# Mutational analysis of a minibinder against a Chitinophagia thioredoxin family protein

The target is a thioredoxin family protein from Chitinophagia.

Target sequence: MNKKMKRTFLAACSLVFLLLSFTNDNLRESPAYVTDFSLKGIDHRLFTTKNNLAKGYIVVFTCNHCPFAKLYTKRLNDLNRTYTKQGVPLLAINSMDSVLYEEETFALMQQKARKEGYQFAYLQDASQSVAKLFGANHTPQAFVIWKVNNQWVIKYNGAIDDNGQHPEKAVPYIAQAVNQLLAGKQVVFPKSASFGCRIILRK

Starting binder sequence: EEESDEERERRMREIFEELREDFRAISADFERQLRRAFRNGGSGKDYRDLMEQYIQMFQHEMLDFFIRLRKVLR

The two are predicted to dock like this:
Amino acid sequence: MNKKMKRTFLAACSLVFLLLSFTNDNLRESPAYVTDFSLKGIDHRLFTTKNNLAKGYIVVFTCNHCPFAKLYTKRLNDLNRTYTKQGVPLLAINSMDSVLYEEETFALMQQKARKEGYQFAYLQDASQSVAKLFGANHTPQAFVIWKVNNQWVIKYNGAIDDNGQHPEKAVPYIAQAVNQLLAGKQVVFPKSASFGCRIILRK
Amino acid sequence: EEESDEERERRMREIFEELREDFRAISADFERQLRRAFRNGGSGKDYRDLMEQYIQMFQHEMLDFFIRLRKVLR
């Protein structure tokens, strides 16, 4: 392994990155705000945003089978614990088609949450209407919505953070956005690149 | 119950296109993380961990592609 091989590898990676930077970043565009929604949680209770006293929500699209999403369980627990006390609870939403993916049934969502120790709401978007409402494309994909004039305004859309392997080295996009909003400030980075397991909409 | 050949062909084209898009997104993120690790003096362990992660991601995309394609060709 020598300097010539390292330079060739870096050049090839750079070329591929340049070519891919102009594709598919915006498969479904997210709106400026979302209407109220209601979804069944793994506790069999209906969650709704209607008439809710929350200041905002951290909304994370996730699922049972995605290896990308699996890296984040502890971080989602930590985010929910930190921000629920400040009126910004975390909602995990599974919008995967359980007919296409047998792993995504409601019962298996309950089993996954128990096995992984989920300490946040895990909601089933069985109709996929909430994925469409947010313009969510994949798992994991994170949003921060904030109550402004009785509307849920999307203040952040993107990755949970920028380092799946090393959370201690990550830029914590969600935490930064929520802290800025709680301080009455604008979100400095309201959008980031994200990727994951595609949410396939039923036809 | 039986869809037209035209509809099946369209669904097949969508599945191939989405595979290409997903591979591009995973590849771009892998390159970005490798470049970050290189600039920050990453260890051999850091590179092995990244490769293991992205192997799992590519494997997922390939399995997903074939599951979806099999349903179209059934």
């Amino acid at each position: 392994m020598n300097k010539k091989m390292k330079r060739t590898f870096l050049a090839a990676c750079s070329l591929v990155f340049l070519l891919l930077s102009f594709t598919n970043d915006n498969l479904r565009e997210s709106p400026a705000y979302v209407t109220d929604f209601s979804l069944k949680g793994i506790d069999h209770r209906l969650f709704t945003t209607k008439n809710n006293l929350a200041k905002g929500y951290i909304v994370v699209f996730t699922c049972n089978h995605c290896p990308f999403a699996k890296l984040y369980t502890k971080r989602l627990n930590d985010l929910n614990r930190t921000y629920t006390k400040q009126g910004v609870p975390l909602l995990a939403i599974n919008s995967m088609d359980s007919v296409l993916y047998e792993e995504e049934t409601f019962a298996l969502m309950q089993q996954k949450a128990r096995k992984e120790g989920y300490q946040f709401a895990y909601l089933q978007d069985a109709s996929q209407s909430v994925a469409k409402l947010f313009g969510a494309n994949h798992t994991p994909q994170a949003f921060v919505i904030w109550k402004v004039n009785n509307q849920w305004v999307i203040k952040y859309n993107g990755a949970i953070d920028d380092n799946g392997q090393h959370p201690e080295k990550a830029v914590p996009y969600i935490a930064q956005a929520v802290n800025q909003l709680l301080a009455g400030k604008q979100v400095v980075f309201p959008k980031s690149a994200s990727f994951g397991c595609r949410i396939i909409l039923r036809k | 119950e039986e869809e037209s050949d035209e509809e099946r062909e369209r669904r097949m084209r969508e599945i191939f296109e989405e595979l290409r898009e997903d591979f591009r997104a995973i590849s771009a993120d892998f390159e970005r993380q490798l470049r970050r690790a290189f600039r920050n003096g990453g260890s051999g362990k850091d590179y092995r961990d990244l490769m293991e992660q992205y192997i799992q991601m590519f494997q997922h995309e390939m399995l997903d592609f074939f599951i979806r394609l099999r349903k179209v060709l059934r």

The effect of each mutation is inferred from a predicted complex, so structures and outcomes alike are computed rather than measured.

## Glu18→Asn

Glu18→Asn is predicted to weaken binding greatly, and the starting design remains the parent. In the parent, Glu18 of the first helix lies against target Arg198. Asparagine is shorter and uncharged, but the mutant cannot be placed reliably on the target, so no new contacts are available to explain the loss.

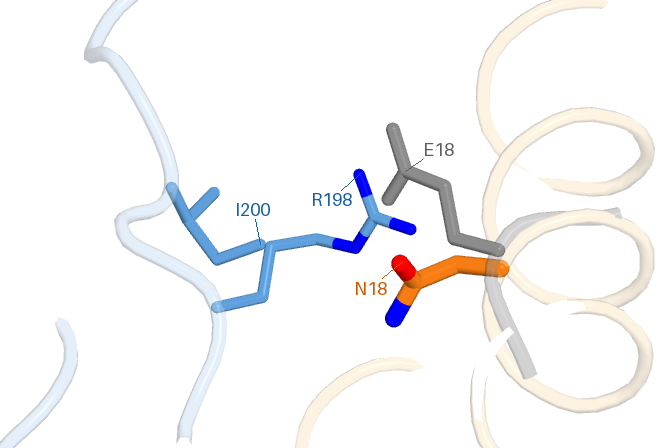
Glu18→Asn overlaid on the parent's pose near target Arg198 and Ile200, with the old side chain gray, the new one orange and target residues blue. Each close-up shows one of several predicted models, with close polar atoms joined by dashes; the discussion ignores those that don't recur across predictions.

## Asp29→Tyr/Glu61→Asn

With Asp29→Tyr/Glu61→Asn, predicted affinity is much higher, and this mutant becomes the parent. Asp29, in the first helix, rests on target Phe195 alone. Tyrosine reaches both Phe68 and Phe195 and hydrogen-bonds to the target's Gln165 and Gly164 backbone. An aromatic ring plausibly suits these phenylalanines better than a carboxylate does. In the second helix, Asn61 bonds to the backbone of target Gly196, which glutamate only grazes. Either mutation could contribute.

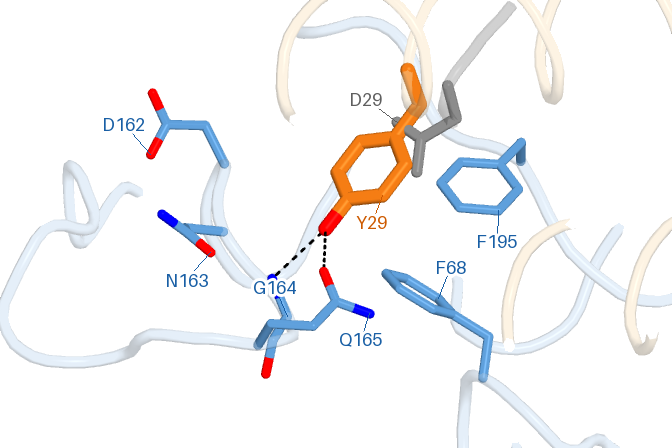
Asp29→Tyr with target Phe68, Gly164, Gln165 and Phe195.

## Glu18→Leu/Ser27→Pro/Asp64→Phe

Computed binding goes down sharply for Glu18→Leu/Ser27→Pro/Asp64→Phe, which is discarded. Leucine cannot keep the salt bridge from Glu18 to target Arg198, nor phenylalanine the hydrogen bond from Asp64, in the second helix, to target Tyr101. Proline may also distort the first helix. With no dependable pose for the mutant, these explanations remain conjecture.

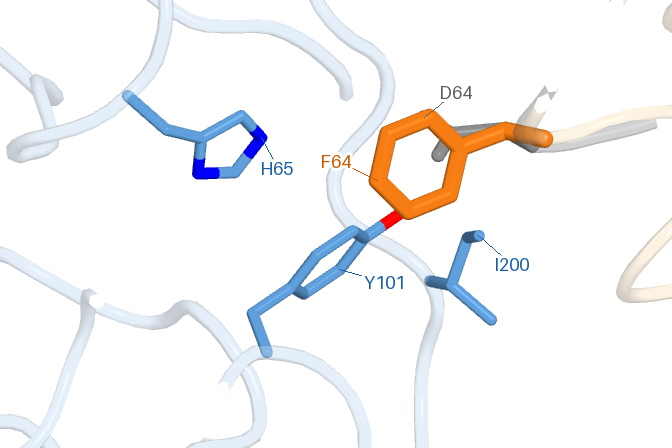
Asp64→Phe overlaid on the parent's pose near target His65, Tyr101 and Ile200.

## Phe30→Met/Leu50→Ala/Asp64→Glu

The mutant Phe30→Met/Leu50→Ala/Asp64→Glu has lower predicted affinity and is not kept. Phe30 in the first helix packs against target Phe195, and Leu50 in the second against target Gln165; neither replacement holds a stable contact. Glu64 preserves the bond to target Tyr101 but leaves Ile200. New polar contacts to target His166 and Lys169 apparently fail to offset the lost packing.

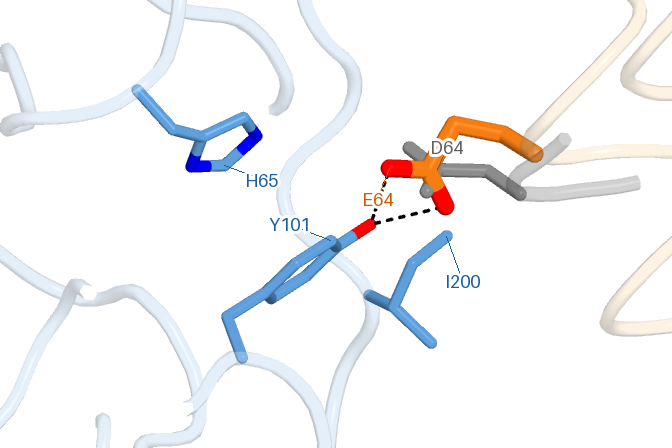
Asp64→Glu with target His65, Tyr101 and Ile200.

## Leu34→Ile/Met57→Asn

Leu34→Ile/Met57→Asn leaves predicted binding about the same, and the parent stays. Met57, in the second helix, spans target Cys66, Pro67, Phe68, Phe195 and Gly196, whereas the smaller, polar asparagine retains only Phe195. Ile34 also loses leucine's contact with target Phe9. The contacts do not explain why so much lost packing is tolerated.

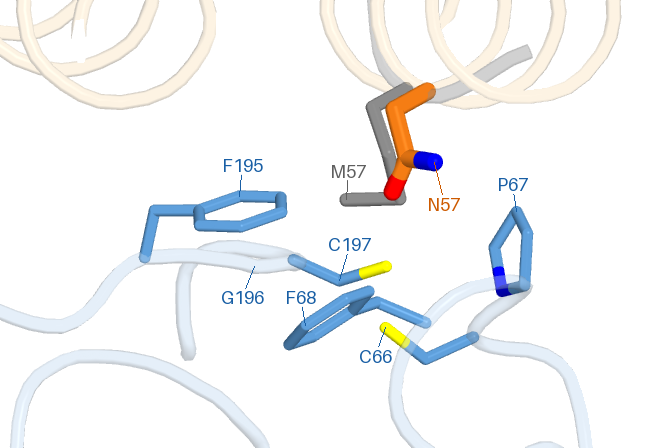
Met57→Asn with target Cys66, Pro67, Phe68, Phe195, Gly196 and Cys197.

## Arg24→Met/Gln33→Arg/Gln56→Ala

Arg24→Met/Gln33→Arg/Gln56→Ala is predicted to weaken binding and is set aside. Methionine gives up the hydrogen bonds from Arg24, in the first helix, to target Leu20 and Thr23. Arg33 keeps glutamine's bond to the target's Asp162 backbone and adds packing on Asn163, but binder Arg36 loses its own bond to that backbone. Ala56 still touches target Pro67. The lost hydrogen bonds may account for the decline.

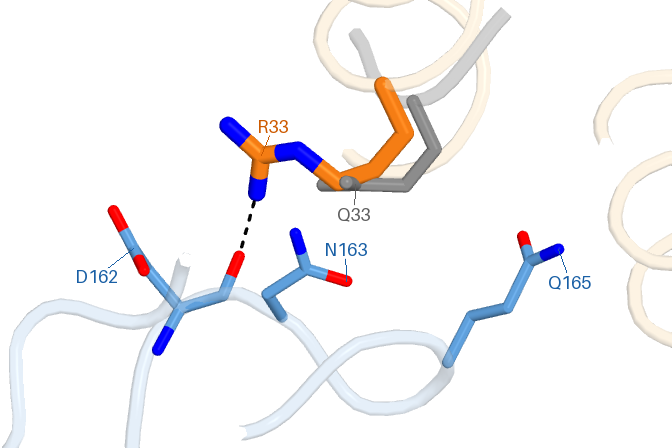
Gln33→Arg with target Asp162, Asn163 and Gln165.

## Gln53→Thr/Met57→Tyr/His60→Leu

For Gln53→Thr/Met57→Tyr/His60→Leu, computed binding goes down, so the parent is retained. All three positions lie along the second helix. Tyr57 keeps methionine's partners, adds target Cys197 and bonds to the Phe68 backbone. However, Thr53 loses glutamine's bond to the target's Pro67 backbone, and Leu60 keeps Pro67 while leaving His65 and Cys197. These losses may outweigh the gains, or the bulkier ring may fit less well.

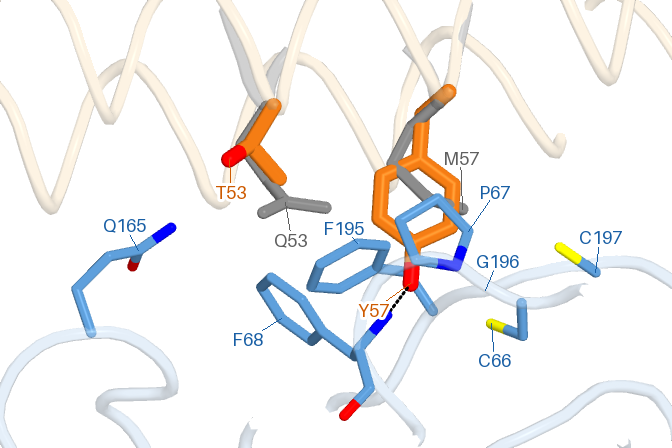
Met57→Tyr and Gln53→Thr with target Pro67, Phe68, Phe195 and Cys197.

## Ala25→Gly

Ala25→Gly makes no appreciable difference to predicted affinity and is not adopted. This first-helix alanine only brushes target Ser194 and Phe195, so its methyl group probably contributes little. The bond from binder Gln53 to the target's Pro67 backbone also disappears, suggesting that it is dispensable.

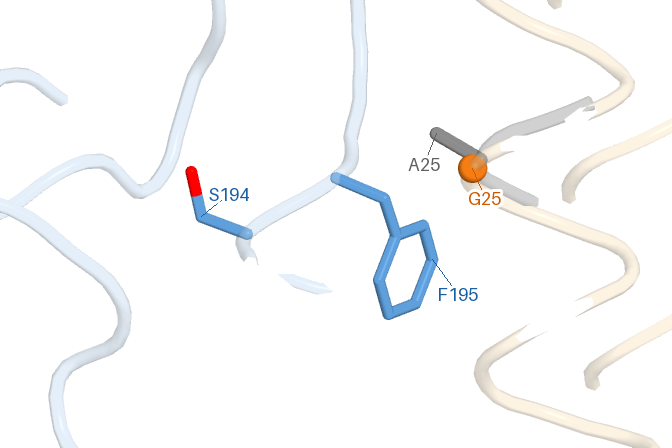
Ala25→Gly with target Ser194 and Phe195.

## Gln53→Met

Gln53→Met is predicted to strengthen binding, and the mutant becomes the parent. Glutamine bonds to the target's Pro67 backbone and leans on Phe68. Methionine gives up that bond and packs against Pro67, Phe68 and Leu71 together. Because this is the only mutation, the gain belongs to position 53, probably because a long, flexible, nonpolar side chain suits this hydrophobic patch.

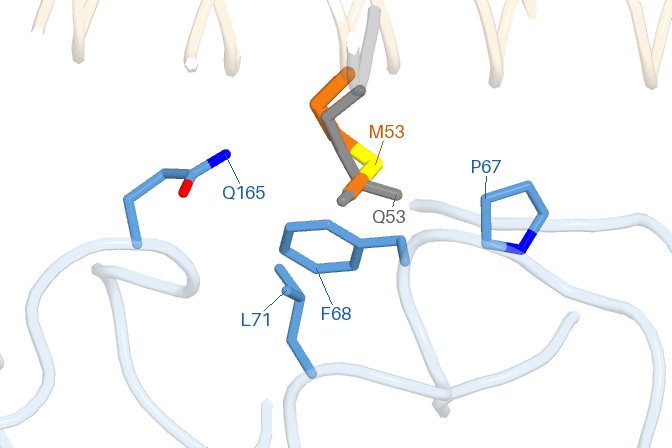
Gln53→Met with target Pro67, Phe68, Leu71 and Gln165.

## Met51→Tyr

After Met51→Tyr, computed binding is essentially unchanged, and the parent stands. Neither side chain at this second-helix position makes lasting contact with the target, which likely explains why the ring adds nothing.

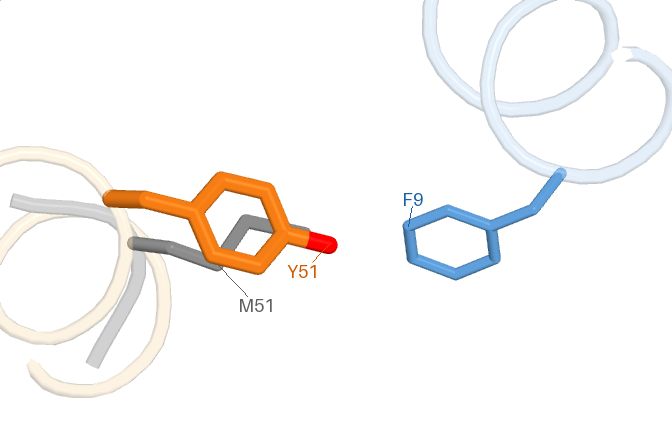
Met51→Tyr with target Phe9.

## Met53→Ile/Met57→Val

Predicted affinity is lower with Met53→Ile/Met57→Val, and both methionines stay. Ile53 only skims the target's Pro67, Phe68 and Leu71, while Val57 retains just Pro67 from methionine's broad footprint. Binder Phe30 also leaves target Phe195. Hydrophobicity alone seems insufficient: these β-branched residues have less reach than methionine and are less favorable in a helix.

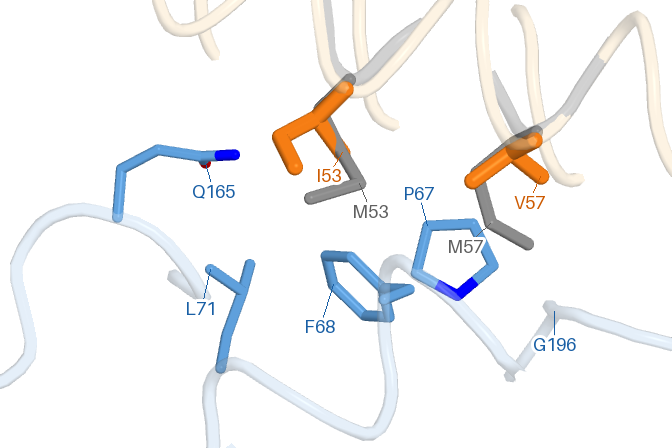
Met57→Val and Met53→Ile with target Pro67, Phe68, Leu71 and Gly196, the parent overlaid on the mutant's pose.

## Glu18→Asp/Tyr29→Met/His60→Ser

Glu18→Asp/Tyr29→Met/His60→Ser lowers predicted affinity and is dropped. Asp18 preserves the salt bridge to target Arg198. Met29 keeps target Phe195 but loses Phe68 and the Gly164 backbone bond. Ser60 touches target Pro67 in place of histidine's contacts with His65 and Cys197. Positions 29 and 60 are therefore the likelier sources of the loss.

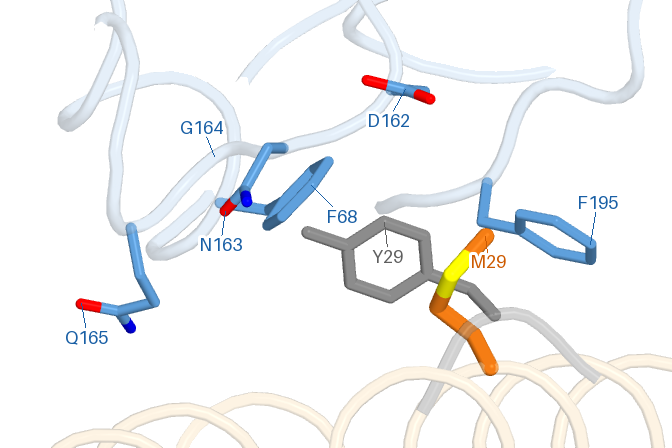
Tyr29→Met with target Phe68, Gly164 and Phe195.

## Asp22→Glu/Arg24→Thr/Met57→Val

Combining Asp22→Glu/Arg24→Thr/Met57→Val is predicted to weaken binding, leaving the parent in place. Glu22, in the first helix, keeps aspartate's salt bridge to target Arg198 and also reaches Arg28 and His138, while Thr24 loses only marginal contacts. The binder shifts, however, and its Glu21 no longer pairs with Arg198. Val57 again touches only target Pro67. Valine is a plausible culprit, although it is never tested alone.

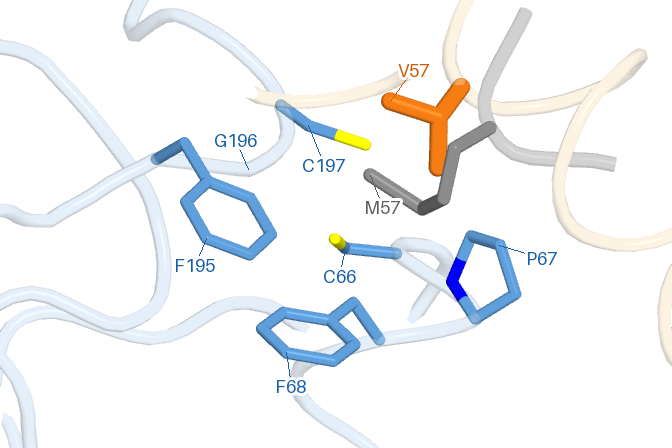
Met57→Val with target Cys66, Pro67, Phe68, Phe195, Gly196 and Cys197.

## Glu17→Ala/Glu18→Asn/Ile26→Thr

With Glu17→Ala/Glu18→Asn/Ile26→Thr, all in the first helix, computed binding goes up, and this mutant becomes the parent. Ala17 drops a faint contact with target Asn24, Asn18 lies against target Arg198 without the salt bridge, and Thr26 packs on target Phe195 as isoleucine does. Elsewhere, the backbone of binder Asp49 bonds to target Gln165, and binder Ile67 meets target Leu100. The contacts do not clearly explain the gain. Glu18→Asn alone is very unfavorable in the starting design, so its effect appears to depend on the surrounding sequence.

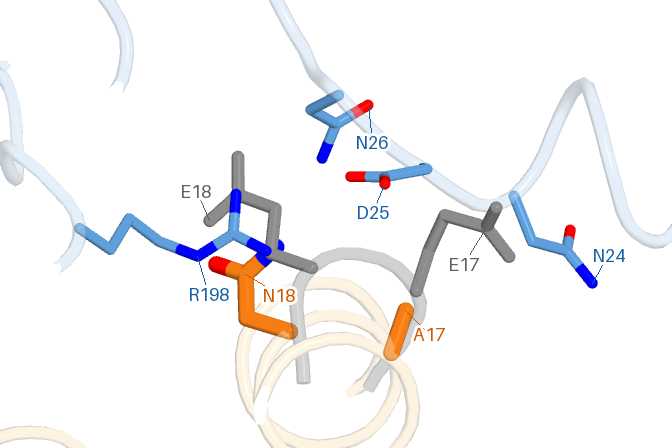
Glu18→Asn and Glu17→Ala with target Asn24, Asp25, Asn26 and Arg198.

## Arg20→Ile/Tyr29→Phe/Asp46→Gly

Arg20→Ile/Tyr29→Phe/Asp46→Gly is predicted to weaken binding severely and is rejected. Phe29 still packs against target Phe68 and Phe195 but has no hydroxyl to bond to the Gly164 backbone. Gly46 removes a hydrogen bond to target His166 and may loosen the second helix, while position 20 hardly meets the target with either residue. Binder Gln33 and Arg36 also lose bonds to the target's Asp162 and Lys169 backbones, respectively. Weakened polar anchoring along this target loop is a reasonable explanation.

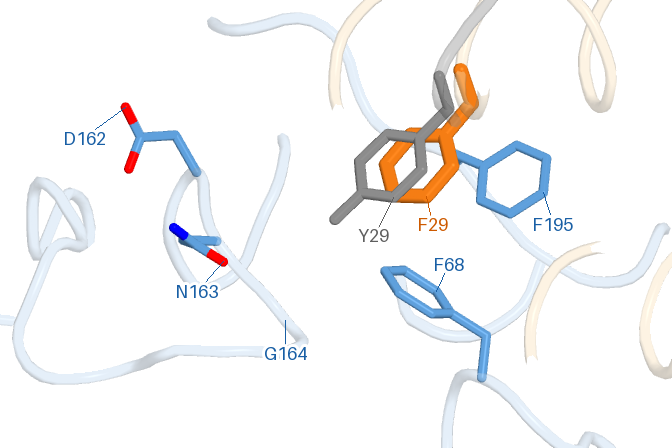
Tyr29→Phe with target Phe68, Asp162, Gly164 and Phe195.

## Asp49→Glu/Met51→Arg/His60→Gln

Predicted affinity holds roughly level for Asp49→Glu/Met51→Arg/His60→Gln, so the parent is kept. Gln60 retains histidine's packing on target His65 and Cys197 and hydrogen-bonds to His65, though it leaves Pro67. Glu49 loses the backbone bond to target Gln165, and position 51 stays out of contact. As the pose shifts, binder Asp46 releases target His166 and binder Asn61 regains its bond to target Gly196. Gains and losses may cancel.

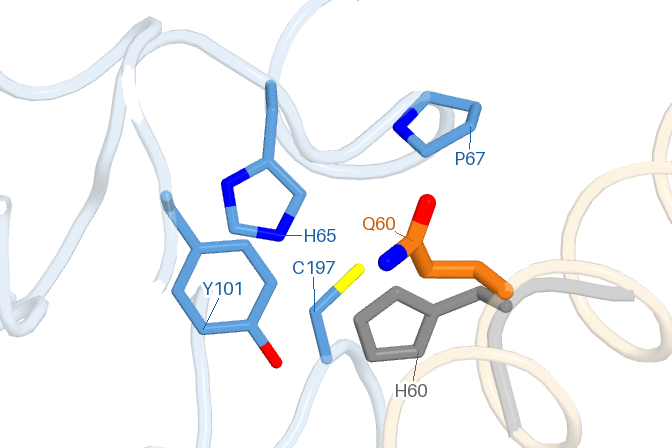
His60→Gln with target His65, Pro67 and Cys197, the parent overlaid on the mutant's pose.

## Asp22→Thr/Asp46→His/Leu50→Phe

Under Asp22→Thr/Asp46→His/Leu50→Phe, computed binding goes down steeply, and the mutations are not retained. Thr22 loses the binder's remaining salt bridge to target Arg198. His46 packs against target His166 instead of bonding to it and forms a bond to Lys169, while Phe50 extends leucine's contact from target Gln165 to His166. The pose moves, and binder Phe30 leaves target Phe195. Both the lost charge pair and the added bulk could be responsible.

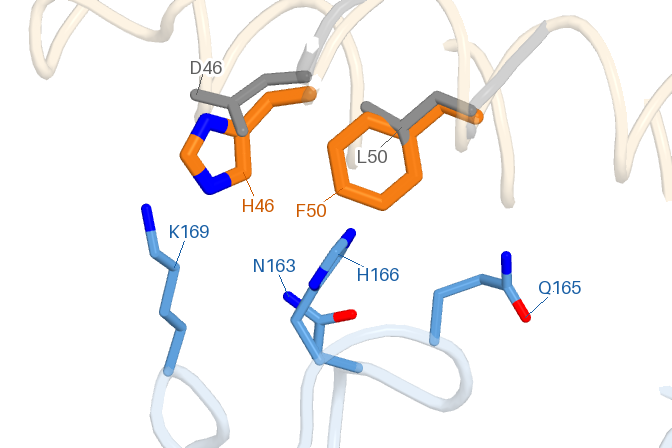
Leu50→Phe and Asp46→His with target Gln165, His166 and Lys169, the parent overlaid on the mutant's pose.

## Ala25→Ile/Asp49→His

The pair Ala25→Ile/Asp49→His gives lower predicted affinity, and the parent remains. Ile25 approaches target Leu27, His138, Ser194 and Phe195 without packing firmly on any, and His49 loses the backbone bond to target Gln165. That bond also disappears with Glu49 at no net cost, so the contacts offer only a partial explanation.

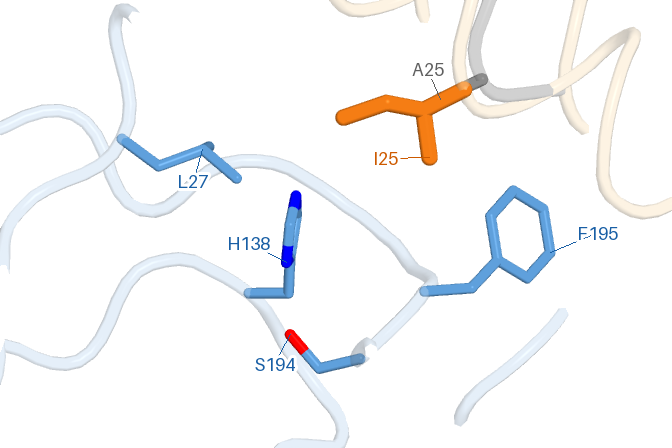
Ala25→Ile with target Leu27, His138, Ser194 and Phe195.

## The final design and what the target favors

The best design carries Glu17→Ala/Glu18→Asn/Ile26→Thr/Asp29→Tyr/Gln53→Met/Glu61→Asn. Its interface is modelled with confidence, and its predicted affinity is much higher than that of the starting design.

Final binder sequence: EEESDEERERRMREIFANLREDFRATSAYFERQLRRAFRNGGSGKDYRDLMEMYIQMFQHNMLDFFIRLRKVLR

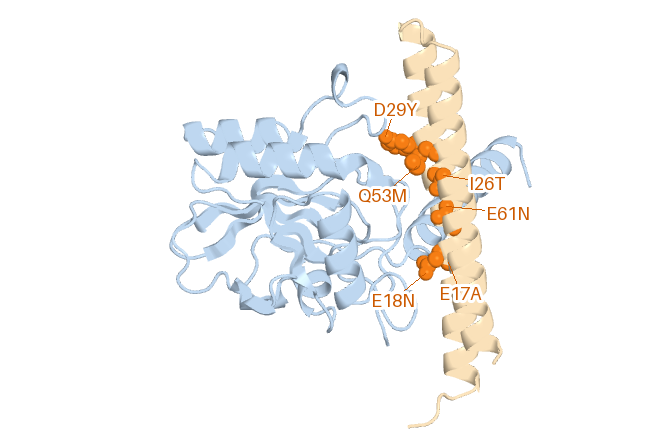
The final complex, with the target pale blue, the binder pale orange and side chains that differ from the start as orange spheres.

The predictions favor covering the target's Pro67, Phe68, Leu71 and Phe195 with nonpolar side chains of sufficient reach. The clearest evidence is for methionine at binder position 53. Tyrosine is favored at 29, where it combines aromatic packing with a bond to target Gly164, and phenylalanine is worth keeping beside it at 30. Methionine suits 57, although asparagine is tolerated in one mutant.

Around this patch, the favored binder is polar. It has an acidic residue at 22 for target Arg198, Gln33 and Arg36 for target Asp162, histidine or glutamine at 60 for target His65 and Cys197, and Asp64 for target Tyr101. Binder position 18 depends on context, and position 51 appears permissive.

The predictions argue against β-branched residues at binder positions 53 and 57, loss of the hydroxyl at 29 or the charge at 22, proline within the first helix, and added bulk at 25, 46 or 50. These cautions come from combined mutations, so each is provisional.